# Editing a minibinder against a Cellulomonas SH3 domain-containing protein

The starting design was a helical minibinder of 94 residues, with its third and fourth helices laid against the target, a histone acetyltransferase Rv0428c-like SH3 domain-containing protein from Cellulomonas. All structures and outcomes here came from a prediction model, and binding was never measured.

Target sequence: MTSPTAPAWRSMPPGERVVVRRRLPDPEPGGPRLTDVLGVVLRVEPVDVVLETTRGHVRVPGEDVVLWKVIPPRSPDRRLHRR

Starting binder: SERALLAELRREAGKLLRKVRNGEFDPKSKKDRAQVAKVAKLVKEAGKVSPKIKEELEPPVHSVEQMLAAGQVDDHFVDTIEYMLERLEFLMNQ

Computed backbone of the complex, before any changes:
């Protein structure tokens, strides 16, 4: 028994840093319809993917995922808390 | 020309990235907000002449604009700008 049409987003690898391009659920008229979310894949659930971001968990409905890919780790020379 | 436009985009996004990485970006500063707007405008202009630029760069720029409007200048804001510039560099070095 096989599932030849499994959605590509279901193959997101838990533990990897990814970018997820997703459709917005309620876009403003004339505004953007797609945005990118960067985070680590926390888990792939039956209808959602959950990403851990620096701002917390972000849940993206799988049907809204347009594409995803693994991205390199964050740059080590970051100084977000300094002037 | 397209080359000049892309070079300007690279310069302005680079300035933005350096400022955010150093923790110097202030979402209440008119000048700093204008830098984001300038980058967004350049992405839109470049996207008109390059479908690849439009596809790769408009979604992350939209994320940056939404985060700025919400006053959310944190690691996620920087991550997104860094990603955008990495994609620009990749496309320019093909």
């Amino acid at each position: 028994m096989t599932s030849p049409t499994a959605p590509a987003w279901r193959s997101m690898p838990p533990g990897e840093r990814v970018v997820v391009r997703r459709r917005l659920p309620d876009p403003e008229p004339g505004g953007p319809r797609l945005t990118d979310v960067l985070g680590v894949v926390l888990r792939v659930e039956p209808v959602d993917v959950v990403l851990e971001t620096t701002r917390g968990h972000v849940r993206v409905p799988g049907e809204d995922v347009v594409l995803w890919k693994v991205i390199p780790p964050r740059s080590p020379d970051r100084r977000l808390h300094r002037r | 020309s397209e080359r000049a436009l892309l070079a300007e985009l690279r310069r302005e996004a680079g300035k933005l990235l350096r400022k955010v990485r150093n923790g110097e970006f202030d979402p209440k500063s008119k000048k700093d907000r204008a830098q984001v707007a300038k980058v967004a405008k350049l992405v839109k202009e470049a996207g008109k002449v390059s479908p690849k630029i439009k596809e790769e760069l408009e979604p992350p720029v939209h994320s940056v604009e939404q985060m700025l409007a919400a006053g959310q200048v944190d690691d996620h804001f920087v991550d997104t700008i860094e990603y955008m510039l990495e994609r620009l560099e990749f496309l320019m070095n093909q």

On helix 3, binder Pro59 rested against target Arg21, Leu34 and Thr35. The following loop met target Arg55. On helix 4, binder Asp79 formed salt bridges with target Arg17, Arg74 and Arg78, while binder Tyr83 lay across target Val19, Leu38, Lys69 and Ile71. Each variant was made from, and compared with, the best design so far.

## 1. Asp79Phe/Glu82Leu

Asp79Phe/Glu82Leu made the design far less likely to bind, by the model. Both helix 4 acids had paired with target arginines, and their hydrophobic replacements left no reliable placement. Lost charge pairing is a plausible cause, though neither edit was isolated.

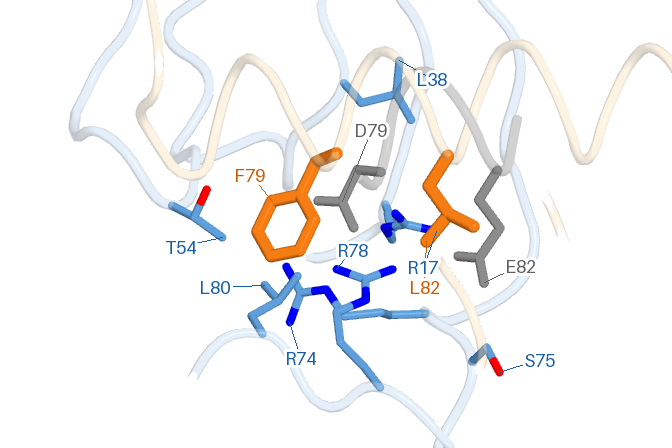
Asp79Phe/Glu82Leu laid onto the earlier pose, with old side chains gray, new ones orange and target residues, including Arg17, Arg74 and Arg78, blue. The close-ups each come from a single predicted structure, whose polar contacts are dashed; the text follows the consensus of the predictions, so the two can differ.

## 2. Pro60Lys/Asp79Trp

With Pro60Lys/Asp79Trp, binding was predicted to be much less likely. The binder gave up a proline touching target Asp36 and the acid facing the arginine cluster, and could not be docked with confidence. Either edit could have been responsible.

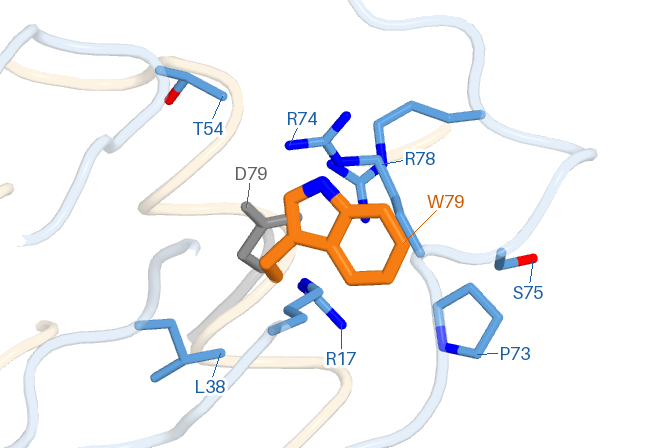
Asp79Trp laid onto the earlier pose, near target Arg17, Arg74 and Arg78.

## 3. Asp75Leu

Asp75Leu left the modelled chance of binding about the same and was not kept. Leucine preserved this helix 4 position's contact with target Thr54 but lost its backbone hydrogen bond to target Arg78. The acid appeared dispensable here.

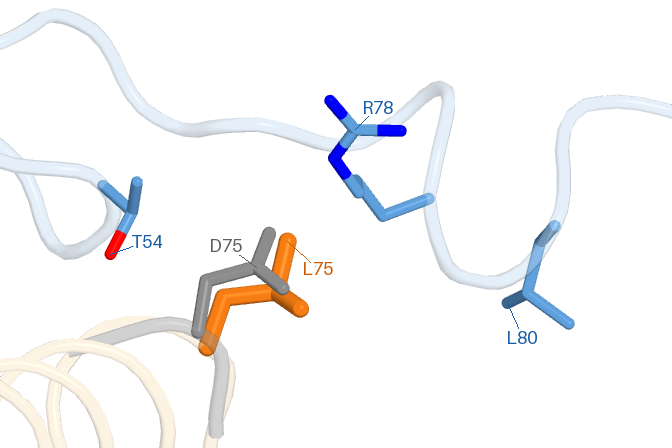
Asp75Leu beside target Thr54, Arg78 and Leu80.

## 4. Pro59Lys

The model judged Pro59Lys far less likely to bind. No dependable pose remained to inspect, but placing a positive charge where proline had touched target Arg21 and Leu34 may have introduced repulsion from the arginine.

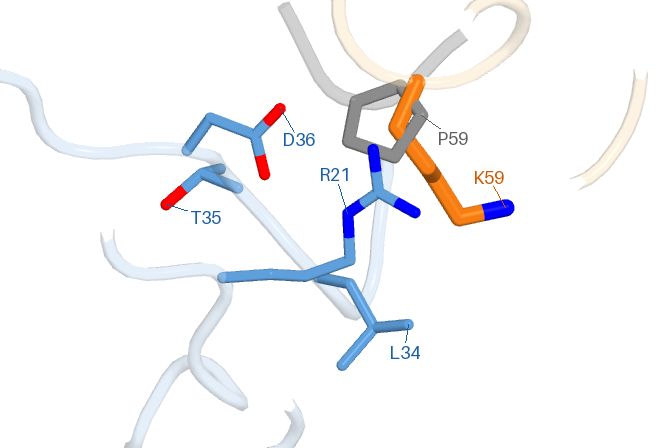
Pro59Lys with target Arg21, Leu34, Thr35 and Asp36.

## 5. Arg21Lys/Pro59Gly

Arg21Lys/Pro59Gly was about as likely to bind as the start, by the model, and was set aside. On helix 1, lysine lost the arginine's salt bridge to target Asp77, while glycine only grazed the proline's site. The binder shifted, and its His62 gained a possibly compensating hydrogen bond to the backbone of target Leu34.

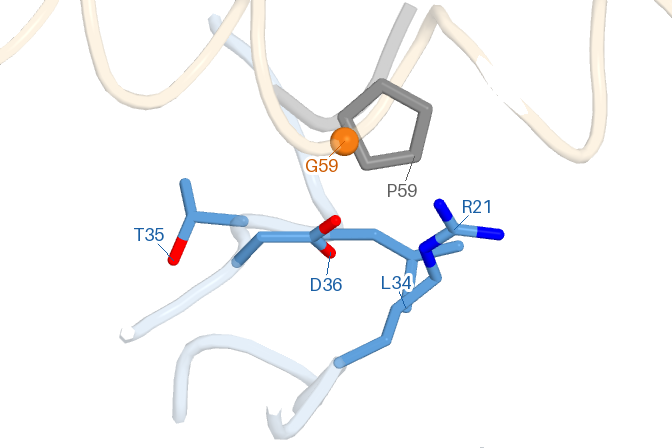
Pro59Gly near target Arg21, Leu34, Thr35 and Asp36.

## 6. Pro59Tyr/Ser63Ala

Pro59Tyr/Ser63Ala raised the predicted likelihood of binding and became the best design so far. Tyrosine lay against target Arg21, Leu34 and Asp36, while alanine gave up serine's hydrogen bond to the Asp36 backbone. Binder Gln66 also reached target Leu24 and Thr35. Broader contact along helix 3 may have outweighed the losses.

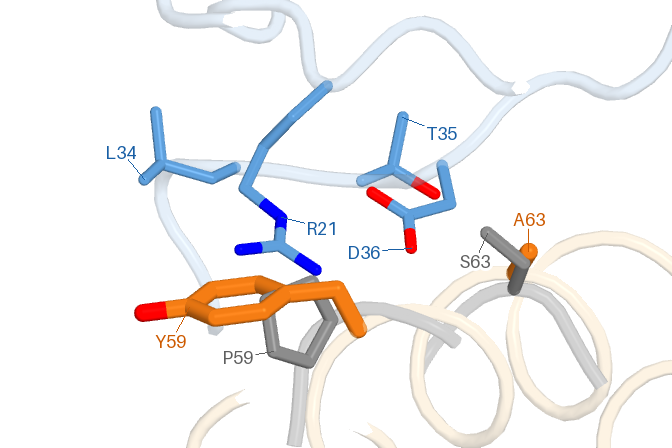
Pro59Tyr/Ser63Ala facing target Arg21, Leu34, Thr35 and Asp36.

## 7. Tyr59Ala

Tyr59Ala was less likely to bind, according to the model, so tyrosine stayed. Alanine still touched target Arg21 and Leu34, but binder Gln66 lost contact with target Leu24. In this setting the ring seemed useful, perhaps for its larger surface.

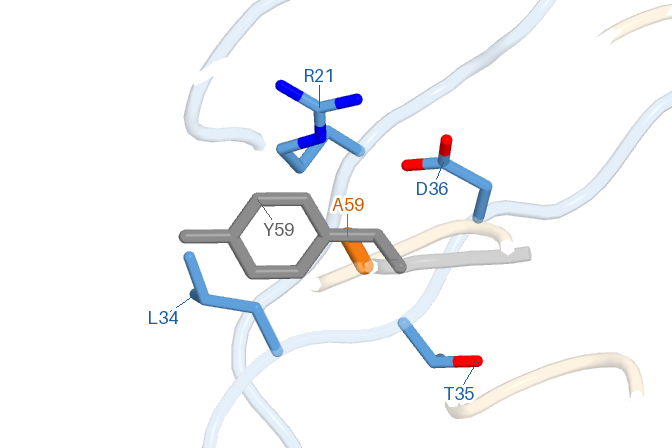
Tyr59Ala beside target Arg21, Leu34 and Thr35.

## 8. Tyr59Trp/His62Met

Tyr59Trp/His62Met sharply lowered the computed chance of binding. It enlarged the ring facing target Arg21 and replaced the histidine touching target Pro32. With the binder's placement uncertain, the contacts could not explain the drop.

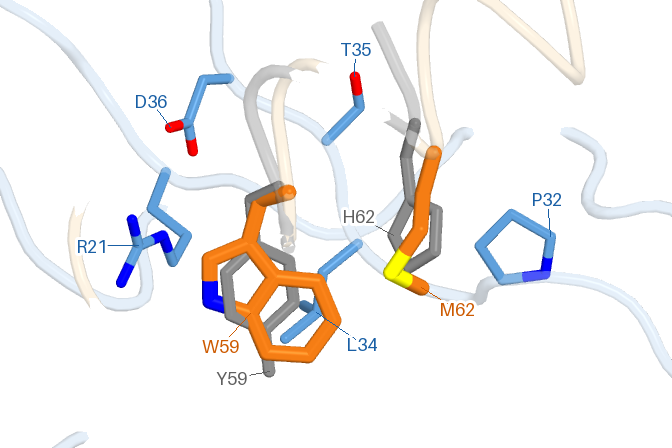
Tyr59Trp/His62Met with target Arg21, Pro32 and Leu34.

## 9. Tyr59Asn

Binding became less likely with Tyr59Asn, by the model. Asparagine stayed against target Arg21 and Leu34, but the binder moved and its Gln66 let go of target Leu24 and Thr35. A small amide apparently could not stand in for the ring.

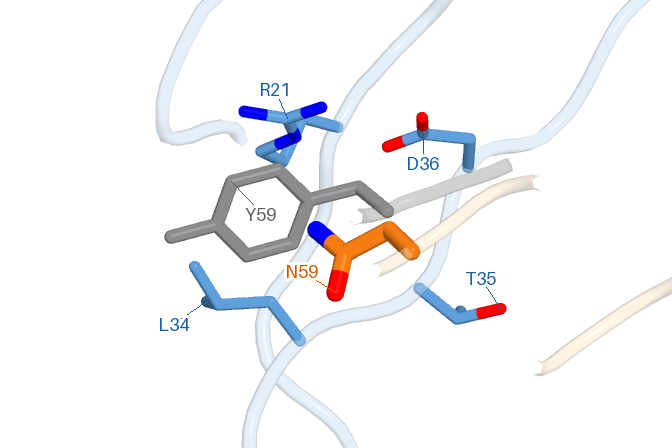
Tyr59Asn next to target Arg21 and Leu34.

## 10. Gln72Tyr

Gln72Tyr was predicted to be less likely to bind. The glutamine in the binder's loop had hydrogen-bonded to target Arg55 through both side chain and backbone. Tyrosine merely leaned on that arginine, suggesting that the polar contacts mattered.

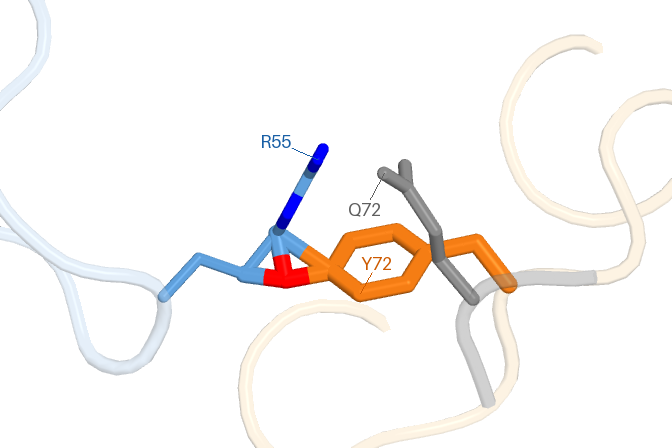
Gln72Tyr alongside target Arg55.

## 11. Tyr83Ile

Tyr83Ile left the design far less likely to bind in the model, with no trustworthy pose. Tyrosine had covered the hydrophobic patch of target Val19, Leu38 and Ile71. Isoleucine is also hydrophobic, but its shorter, branched shape probably covered the patch less well.

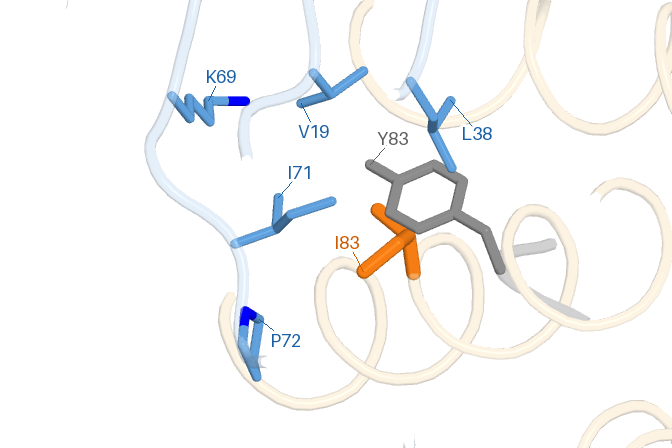
Tyr83Ile with target Val19, Leu38, Lys69 and Ile71.

## 12. His76Gln

His76Gln made binding far more likely, by the model, and was carried forward. On helix 4, histidine had rested against target Leu38, Thr53 and Arg55, with a backbone hydrogen bond to target Thr54. Glutamine kept that bond and added others to the Leu38 and Thr54 backbones and the Thr54 side chain. Its flexible amide, both donor and acceptor, seemed well matched to these polar groups.

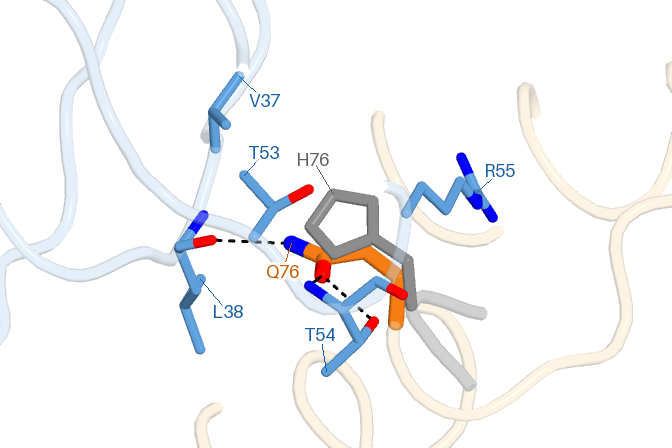
His76Gln among target Leu38, Thr53, Thr54 and Arg55.

## 13. Glu56Phe/Gln76Phe

The predicted chance of binding fell steeply with Glu56Phe/Gln76Phe, and no convincing pose emerged. Phenylalanine could reproduce neither the glutamate's salt bridge from helix 3 to target Lys69 nor the glutamine's side-chain hydrogen bonds. Both losses may have contributed.

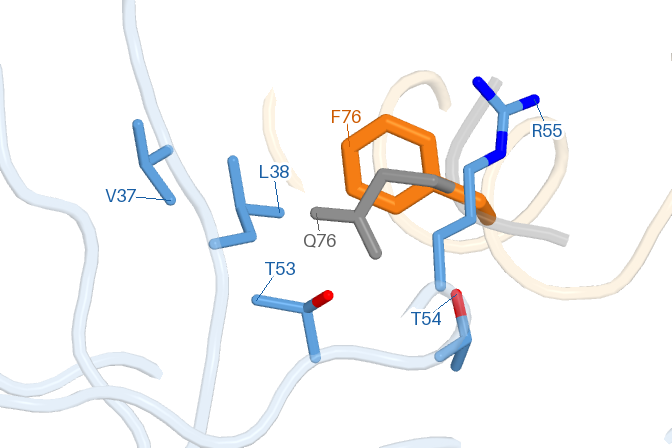
Gln76Phe near target Leu38, Thr54 and Arg55.

## 14. Val20Ile

Val20Ile was more likely to bind, by the model, and became the best design so far. Valine on helix 1 had made no lasting target contact, whereas the longer isoleucine reached target Arg78. The binder also shifted, and its Glu82 hydrogen-bonded to target Ser75, so the benefit may have been partly indirect.

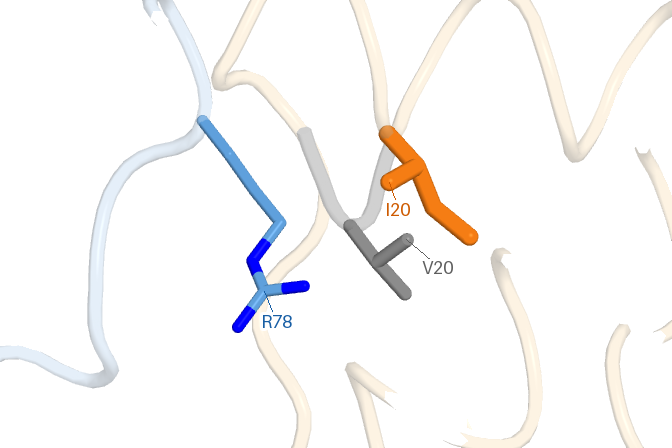
Val20Ile beside target Arg78, with the old binder laid onto the new pose.

## 15. Glu82Val

The model found Glu82Val much less likely to bind. Valine still touched target Arg78 but lost the salt bridge to it and the hydrogen bonds to target Ser75. Nonpolar contact seemed a poor substitute along this polar loop.

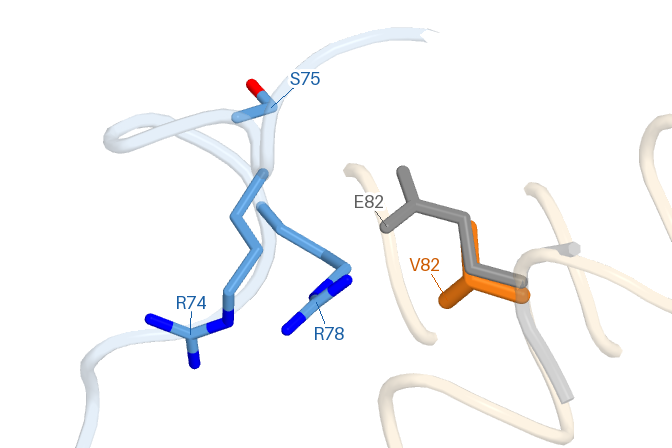
Glu82Val with target Arg74, Ser75 and Arg78.

## 16. Tyr59Ala/Val78Thr

Tyr59Ala/Val78Thr improved the modelled chance of binding, and both edits were kept. Each position retained its partners: target Arg21, Leu34 and Thr35 for alanine, and target Arg78 for threonine on helix 4. Binder Arg21 and Met67 gained contacts with target Ser75 and Arg55, respectively. Since Tyr59Ala alone had hurt earlier, threonine or the intervening edits may have changed the balance, but the contacts did not settle it.

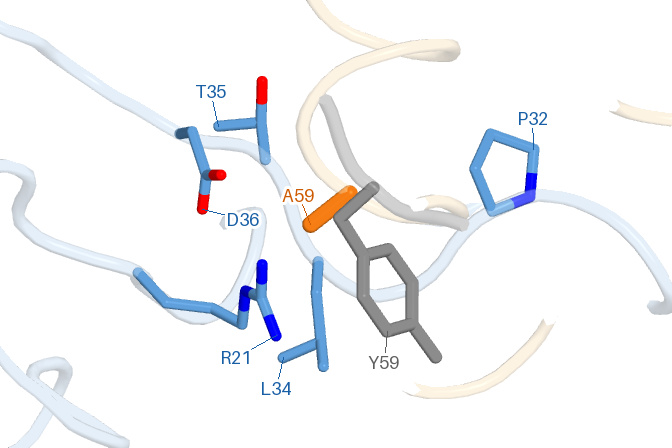
Tyr59Ala against target Arg21, Leu34 and Thr35.

## 17. Phe77Leu/Glu82Ile

Phe77Leu/Glu82Ile was computed to be less likely to bind. Neither new helix 4 residue held a target contact. Phenylalanine had only brushed target Arg55, so losing the glutamate's bonds to target Ser75 and Arg78 is a plausible cause, though the pair leaves this unresolved.

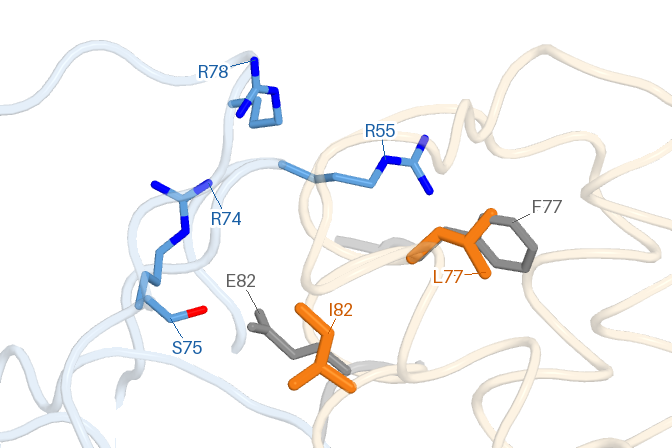
Phe77Leu/Glu82Ile near target Arg55, Ser75 and Arg78.

## 18. Glu82Val/Tyr83Ile

Glu82Val/Tyr83Ile was far less likely to bind, by the model. In a shifted pose, valine lost touch with the target, while isoleucine kept the hydrophobic patch but no longer reached target Lys69. Each edit had already done badly alone.

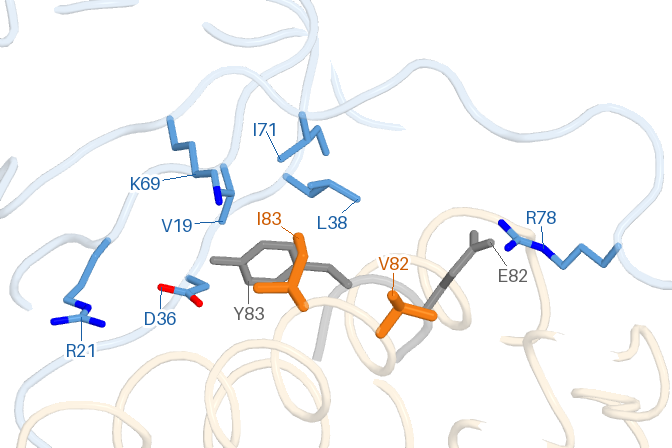
Glu82Val/Tyr83Ile with target Val19, Leu38, Lys69, Ile71 and Arg78.

## What this target wants

The best design overall was variant 16, carrying Val20Ile/Pro59Ala/Ser63Ala/His76Gln/Val78Thr relative to the start. The model placed it confidently and judged it far more likely to bind than the starting design.

Final binder: SERALLAELRREAGKLLRKIRNGEFDPKSKKDRAQVAKVAKLVKEAGKVSPKIKEELEAPVHAVEQMLAAGQVDDQFTDTIEYMLERLEFLMNQ

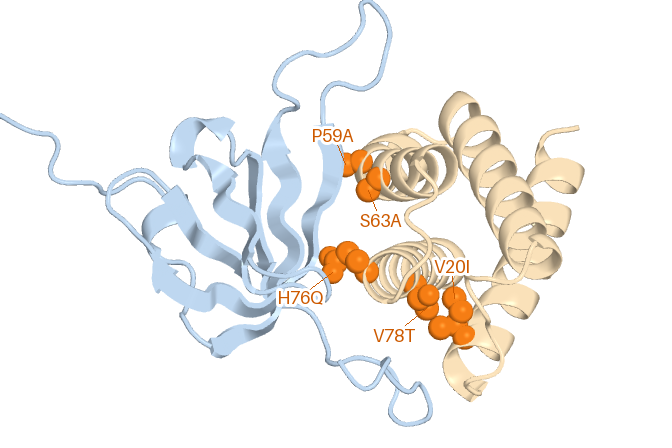
The final complex, with the target pale blue, the binder pale orange and side chains that differ from the start as orange spheres.

The predictions favor an interface carried by binder helix 4. It has glutamine at 76 to hydrogen-bond with target Leu38 and Thr54, glutamate at 82 for target Ser75 and Arg78, and tyrosine at 83 over the hydrophobic patch. Aspartate at 79 appears to suit the arginine cluster, although it was only replaced in paired edits. Binder Gln72 and Ile20 add support at target Arg55 and Arg78, respectively.

Binder position 59 depends on context, with tyrosine preferred in one setting and alanine accepted in another, while lysine and asparagine fared poorly. Above all, the predictions favor keeping the ring at 83 and avoiding hydrophobic replacements for the polar side chains at 76, 79 and 82.